Fitting a nanobody to a cytochrome c

How does one binder satisfy a surface that is partly charged and partly oily? This site on a cytochrome c from Pseudomonadota sets acidic and basic helix residues beside loops bearing proline, leucine and tyrosine. Charges need partners to make up for the water they lose on burial, while nonpolar groups need a close fit.

The target sequence: MPCSPIRLALTAAAMLLASTASLLAGDEQLDRGKYLVGISGCNDCHTPGYFMGKPDATRYLGGSEVGFEIPGLGVFHGPNLTPDAETGLGNWTPAQIVTALQTGRRPDGRELAPIMPWRAFANLTPSDATAIAAYVKSLPPVKNKVPGPFGPSQTPTSFVMKLIPPAK

The starting nanobody: QVQLVESGGGLVQAEGSLRLSCLVSGDGLFNFPMGWYRQAPGKQREFVARINWAGEAKYADSVRGRFTISKDNSKKTLYLQMGSLQPEDTAVYYCRLLAEYDYWGQGTQVTVSS

Structure prediction before any mutation:
Amino acid sequence: MPCSPIRLALTAAAMLLASTASLLAGDEQLDRGKYLVGISGCNDCHTPGYFMGKPDATRYLGGSEVGFEIPGLGVFHGPNLTPDAETGLGNWTPAQIVTALQTGRRPDGRELAPIMPWRAFANLTPSDATAIAAYVKSLPPVKNKVPGPFGPSQTPTSFVMKLIPPAK
Amino acid sequence: QVQLVESGGGLVQAEGSLRLSCLVSGDGLFNFPMGWYRQAPGKQREFVARINWAGEAKYADSVRGRFTISKDNSKKTLYLQMGSLQPEDTAVYYCRLLAEYDYWGQGTQVTVSS
């Protein structure tokens, strides 16, 4: 009985597909992460000076000095996203950054404030979420501990943005 | 306000070497990720090498083992040491700084003759 040539052809096709997938990878992850961070507006809430009309480009994503009051929860600042070990994300793994970005859960168990739109970022693909983590880890470290968070009964020591209801 | 100026390009024989330089003028952004890109005639610009603030480097597969990216912080200069050059390395080479905005140099021509 002749050997089946079909088995050999299927094996060759599988090997060719695996080879083409590996040849398509340029290392564009950093570029993708930079693009996603740029269009997502991370700069607005995580860069010093943004809300004072003078964003500090040398401390890009280095943490905000302006807090957001969320009624019933307190005052929350955009944290330092740079890889500084003490005040930023230097001791976080890329997977921990992705988890916080997409689920709001920090490694220490605290949930991110709702002003951080992690519910929207849950829609990122795994590769895109990982690209964001890679880009922020590539930035120069900025040593900056943001204020707070401040609970509802604590007096903030920082500038605070509030929703002011209309006068009746 | 931030400017990138490449130099060190030129004509070289196959198997030769060149070192490209990219001087960054304007303080404060040199520690951001930086890289080299190249564009041959009729082709799209492609990634060559990238280095971050910690000195961690990545290379395109086509140049790995032949090219070395490095920084000199005191001179605010990015380098690309190119060895074992082949005719297919012929391109305009661009320096890039990846801060909030992209900053690009004007490019330097590298021509590798066979």
């Amino acid at each position: 009985m002749p050997c089946s040539p079909i088995r050999l052809a299927l094996t060759a096709a599988a090997m060719l597909l695996a080879s083409t997938a590996s040849l398509l990878a340029g290392d564009e992850q950093l570029d993708r992460g930079k693009y996603l961070v740029g269009i997502s507006g991370c700069n607005d809430c995580h860069t010093p000076g943004y809300f004072m009309g003078k964003p500090d480009a040398t401390r890009y994503l280095g943490g905000s000095e302006v807090g957001f009051e969320i009624p019933g929860l307190g005052v929350f600042h955009g944290p330092n996203l740079t890889p500084d070990a003490e005040t930023g994300l230097g001791n976080w793994t890329p997977a921990q950054i992705v988890t916080a970005l997409q689920t709001g859960r920090r490694p220490d168990g605290r949930e991110l404030a709702p002003i951080m739109p992690w519910r929207a970022f849950a829609n990122l693909t795994p590769s895109d979420a990982t690209a964001i983590a890679a880009y922020v880890k590539s930035l120069p470290p900025v040593k900056n501990k943001v204020p707070g968070p401040f609970g509802p009964s604590q007096t903030p020591t920082s500038f605070v943005m509030k929703l002011i209801p209309p006068a009746k | 306000q931030v400017q990138l100026v490449e130099s060190g390009g030129g004509l070289v024989q196959a198997e030769g070497s060149l070192r490209l330089s990219c001087l960054v003028s304007g303080d404060g952004l040199f520690n951001f990720p930086m890289g080299w890109y190249r564009q041959a005639p009729g082709k799209q610009r492609e990634f060559v090498a990238r280095i971050n603030w910690a000195g961690e480097a990545k290379y395109a597969d086509s140049v790995r083992g032949r090219f070395t990216i490095s920084k000199d912080n005191s001179k605010k200069t990015l380098y690309l040491q190119m060895g074992s050059l082949q005719p297919e390395d012929t391109a305009v080479y661009y320096c890039r700084l990846l801060a909030e905005y992209d900053y690009w140099g004007q490019g330097t021509q590298v021509t590798v003759s066979s």

Residues are numbered sequentially along each chain, without an antibody numbering scheme. All structures and effects on binding here are a model's predictions, not measurements. Replacements are always in the binder, and each variant is compared with its parent, the best design up to that point.

With F32L in CDR1 and D102Y in CDR3, is the variant predicted to bind worse than the parent? Yes, far worse. In the parent, F32 rests against target Y60, L139 and P140, and D102 forms a salt bridge with target K34. The aromatic ring and the charge go together, and the model cannot place the variant reliably, so neither loss can be singled out.

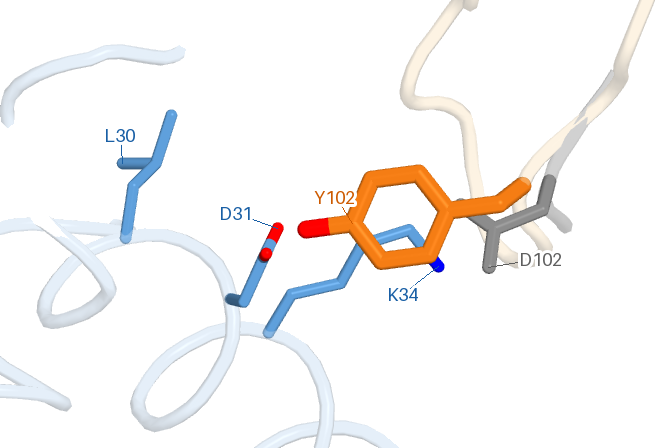
D102Y is laid onto the parent's pose near target L30, D31 and K34, with the old side chain gray, the new one orange and target residues blue. The close-ups each come from a single predicted structure, whose polar contacts are dashed; the description keeps to bonds found in a majority of the models.

Are P33L, L98F and D102N a good idea or a bad one? Neither, really: predicted binding holds steady, and the parent stays. L33 only grazes target S138, which proline packed against, and F98 similarly loosens the contact with target K34. N102 trades its salt bridge for packing against that lysine, while binder W53 loses several contacts. These changes do not explain the even result, but the bridge appears dispensable.

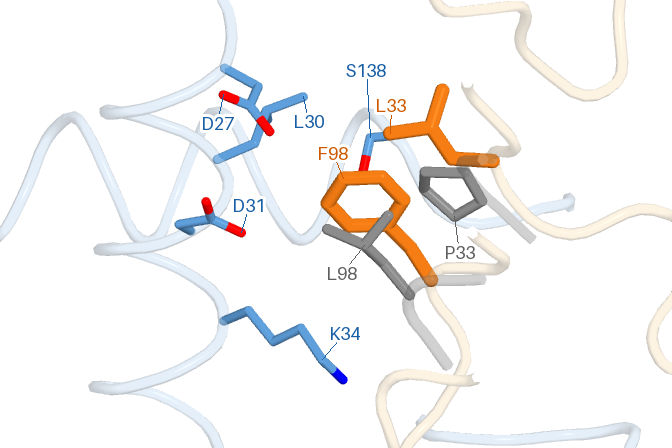
L98F and P33L are shown with target D27, L30, D31, K34 and S138.

How do L98I and Y101I, both in CDR3, alter recognition of the target? Predicted recognition improves, and this variant becomes the parent. I98 packs against target K34 as leucine did, and I101, like the tyrosine, only brushes it. Binder A99 loses a backbone hydrogen bond to target Y135. Branched isoleucines might steady the loop, but the contacts show no clear cause.

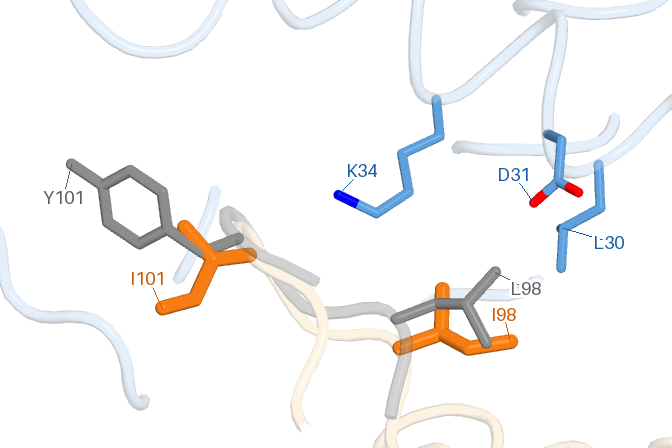
L98I and Y101I are shown beside target L30, D31 and K34.

Would you class N31S with E100R as affinity-enhancing, affinity-reducing or neutral? Affinity-enhancing, in the model, and both are carried forward. S31 keeps the contact with target P140. R100 retains the backbone hydrogen bond to target K34 and the packing on Y60, but now leans on target N43 instead of hydrogen bonding to it. Binder A99 regains its bond to target Y135, which may help, though the credit cannot be divided.

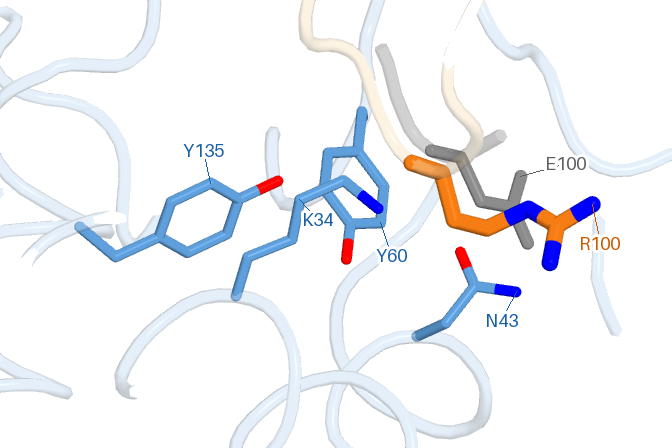
E100R is shown among target K34, N43, Y60 and Y135.

With S31N and A57T, is binding lost? No, it is predicted to be preserved, and the parent is retained. Asparagine meets target P140 just as serine does, and binder position 57 in CDR2 has no lasting target contact either way. Position 31 seems to accept either small polar residue.

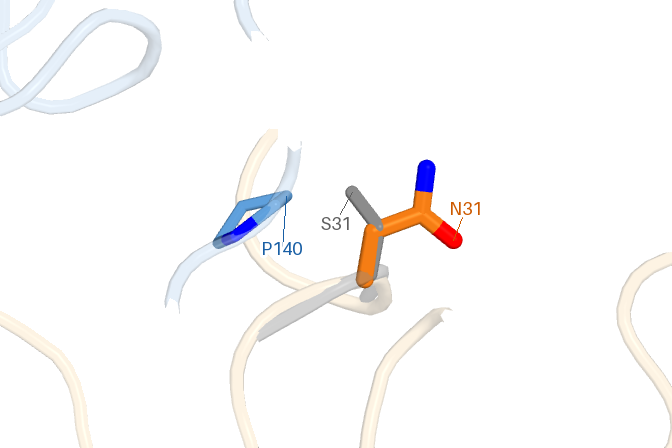
S31N is shown next to target P140.

How do L29M and R96S look for binding? Poor: predicted binding deteriorates sharply. M29 touches target A57 as well as T58, but S96 in CDR3 gives up the arginine's salt bridge to target D31 and makes no steady contact. Binder R100 also loses its backbone bond to target K34. Losing R96 is the likelier cause, even though binder R50 now pairs with target D31.

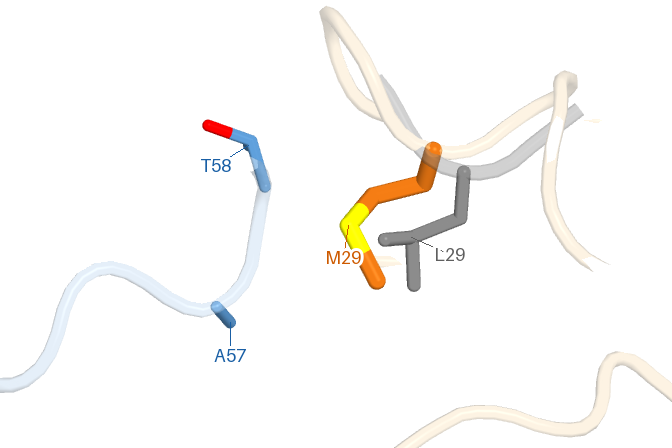
L29M is shown against target A57 and T58.

With R100V and I101E, is the variant expected to bind worse than the parent? Yes, worse. V100 keeps the backbone bond to target K34 and packs on A57 and Y60, but leaves N43. E101 scarcely reaches target K34 despite its opposite charge, and binder A99 switches its backbone bond from target Y135 to K34. A short nonpolar residue may suit position 100 poorly, although the new glutamate could also contribute.

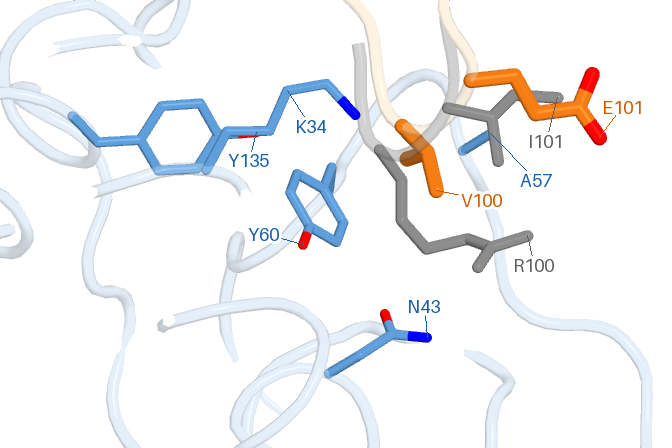
R100V and I101E are shown with target K34, N43, A57, Y60 and Y135.

What about N52H and R96Y, good idea or bad? Bad; predicted binding drops steeply. In CDR2, H52 skims target S138 much as asparagine did. Y96 hydrogen bonds to target D27, but the salt bridge to D31 is gone, as is the backbone bond from binder R100 to target K34. A neutral hydrogen bond apparently cannot stand in for that charge pair.

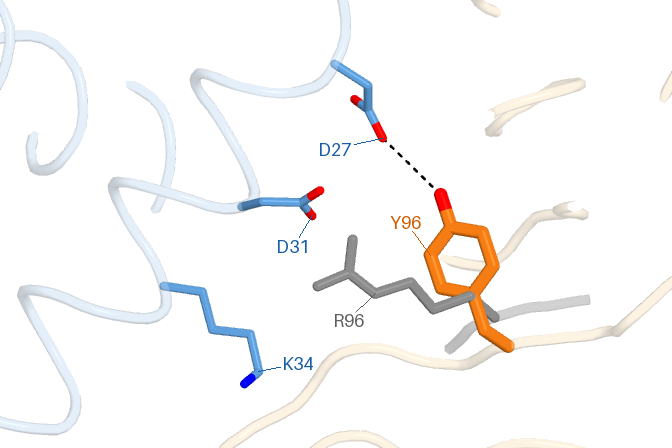
R96Y is shown near target D27, D31 and K34.

How do M34K, A54D and R100E change the way the binder recognises the target? Predicted recognition improves, making this the new parent. Neither binder K34 in CDR1 nor D54 in CDR2 holds a steady target contact. E100 restores the hydrogen bond to target N43, and binder K58 gains one to the backbone of target G26, while bonds to target K137 and Y135 disappear. Since an earlier improvement included the opposite swap at position 100, glutamate alone cannot claim this one.

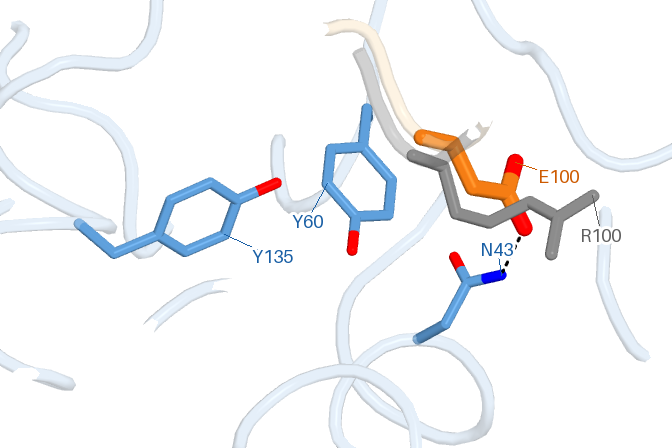
R100E is shown with target N43, Y60 and Y135.

Is the CDR1 pair G28Q and P33D affinity-enhancing, affinity-reducing or neutral? Affinity-reducing, by prediction. Q28 remains at the fringe of target T58, while D33 loses proline's packing on target S138 and sits near the nonpolar L30. Binder W53 also leaves target P83. An unpaired charge may be costly here, or replacing glycine and proline may reshape the loop.

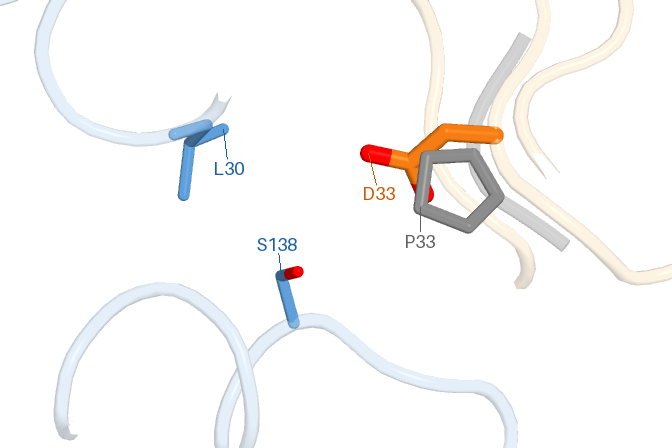
P33D is shown by target L30 and S138.

With F32V and D102Y, is binding lost? Yes, predicted binding declines. Y102 hydrogen bonds to target D31 and packs on K34, which the aspartate now hardly reaches. However, V32 keeps only target P140, losing Y60 and L139, and binder W53 also slips off L139. Valine is probably too small to span this nonpolar patch.

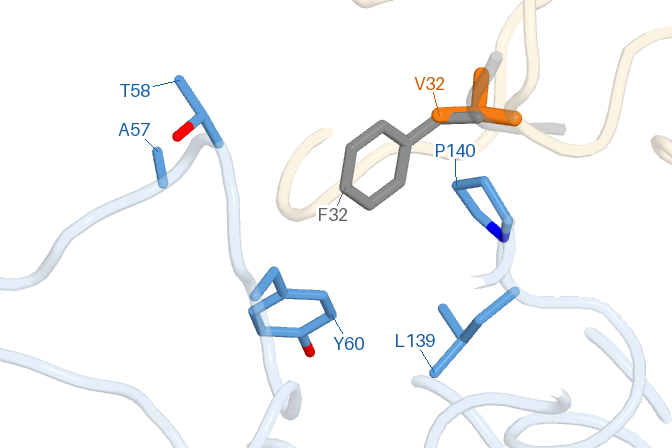
F32V is shown with target A57, T58, Y60, L139 and P140.

How do R50V and W53M, both in CDR2, look for binding? Poor, with a large predicted loss. In the parent, R50 forms a salt bridge with target D27 and lies against L30. W53 covers target P83, L139, P140 and P141 and hydrogen bonds to the L139 backbone. Valine has no charge, and methionine has neither a flat ring nor a side-chain NH. No dependable pose emerges, so their separate costs are unknown.

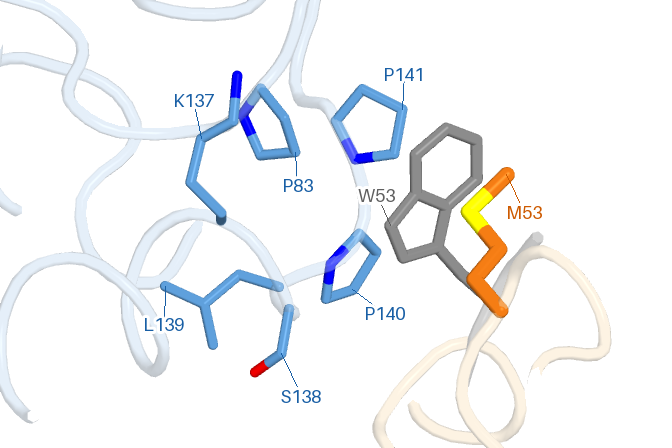
W53M is shown with target P83, K137, S138, L139, P140 and P141.

With S31D and E100D, is the variant predicted to bind worse than the parent? No, they are comparable, and the parent stays. Binder D31 still meets target P140. The shorter D100 loses the hydrogen bond to target N43 but keeps the backbone bond to K34 and the packing on Y60, suggesting that the N43 bond is optional.

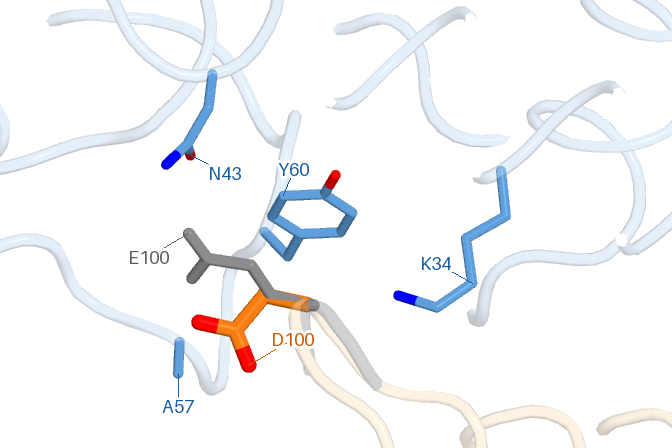
E100D is shown among target K34, N43, A57 and Y60.

Are L29S and S31N a good or a bad idea? Bad, as predicted binding drops. N31 keeps the contact with target P140, but S29 abandons target A57 and T58 and only grazes P140. Because S31N was tolerated earlier, the loss of leucine's nonpolar bulk is the more plausible cause.

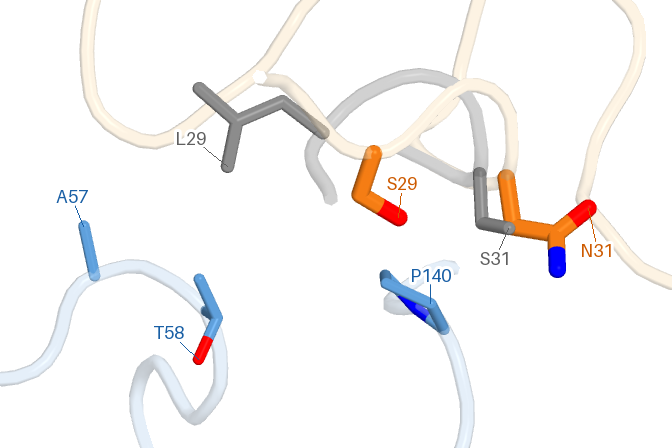
L29S and S31N are shown with target A57, T58 and P140.

How do S31V, F32L and Y59L alter recognition? Predicted recognition worsens greatly. V31 still touches target P140, and binder position 59 in CDR2 stays clear of the target. L32 loses target Y60 and L139, as valine did, and packing by binder L29, W53 and I98 thins too. The missing phenylalanine ring is again a suspect, though it is never replaced alone.

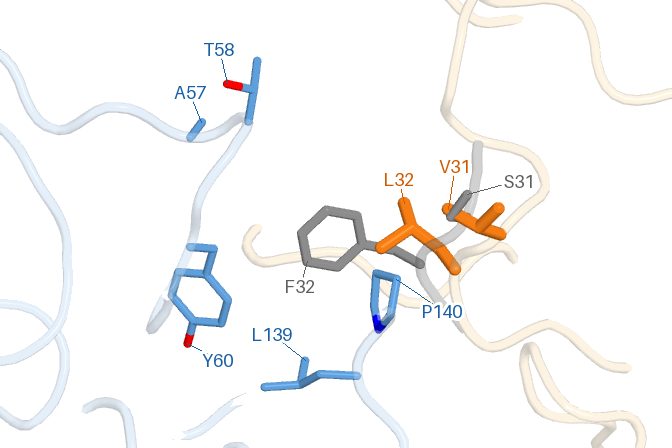
F32L and S31V are shown with target A57, T58, Y60, L139 and P140.

Would you call I98F with E100W affinity-enhancing, affinity-reducing or neutral? Strongly affinity-reducing, in the model. F98 adds packing on target L30, and W100 lies against target A57 and Y60, but position 100 loses its hydrogen bonds to target K34 and N43. Phenylalanine at 98 appeared in a neutral variant earlier, so the bulky tryptophan more likely disturbs the loop.

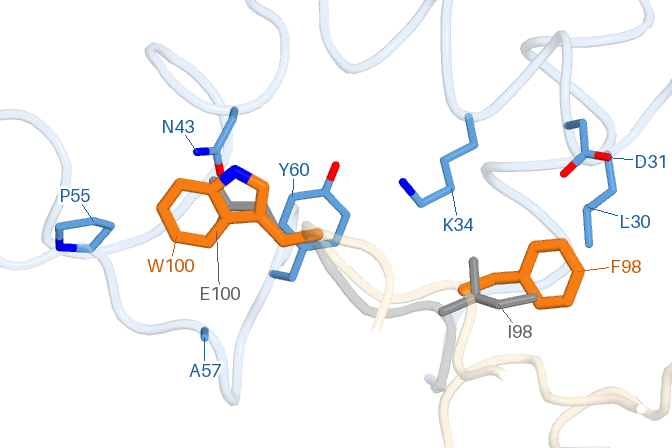
E100W and I98F are shown with target L30, D31, K34, N43, P55, A57 and Y60.

The best design overall carries N31S, M34K, A54D, L98I and Y101I, with position 100 back at glutamate. It is predicted to bind far better than the start, with a confidently modelled interface.

Its sequence: QVQLVESGGGLVQAEGSLRLSCLVSGDGLFSFPKGWYRQAPGKQREFVARINWDGEAKYADSVRGRFTISKDNSKKTLYLQMGSLQPEDTAVYYCRLIAEIDYWGQGTQVTVSS

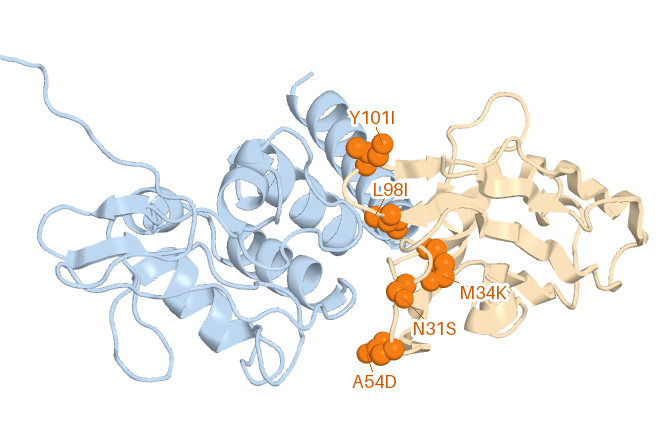
The final complex shows the target in pale blue and the binder in pale orange, with side chains that differ from the start as orange spheres.

What, then, does this target want? With the caution that replacements always come in groups, the predictions favor aromatic rings at binder positions 32 and 53 to cover the patch around target L139 and P140, and leucine at 29 against target A57 and T58. They favor arginines at binder positions 96 and 50, paired with target D31 and D27. Around target K34, they favor isoleucine at binder position 98 and a charged residue at 100, of either sign, whose backbone can hydrogen bond to the lysine. Binder position 31 tolerates serine, asparagine or aspartate. The predictions argue against shrinking the aromatics, removing either arginine, or giving the binder serine at 29, aspartate at 33, or valine or tryptophan at 100.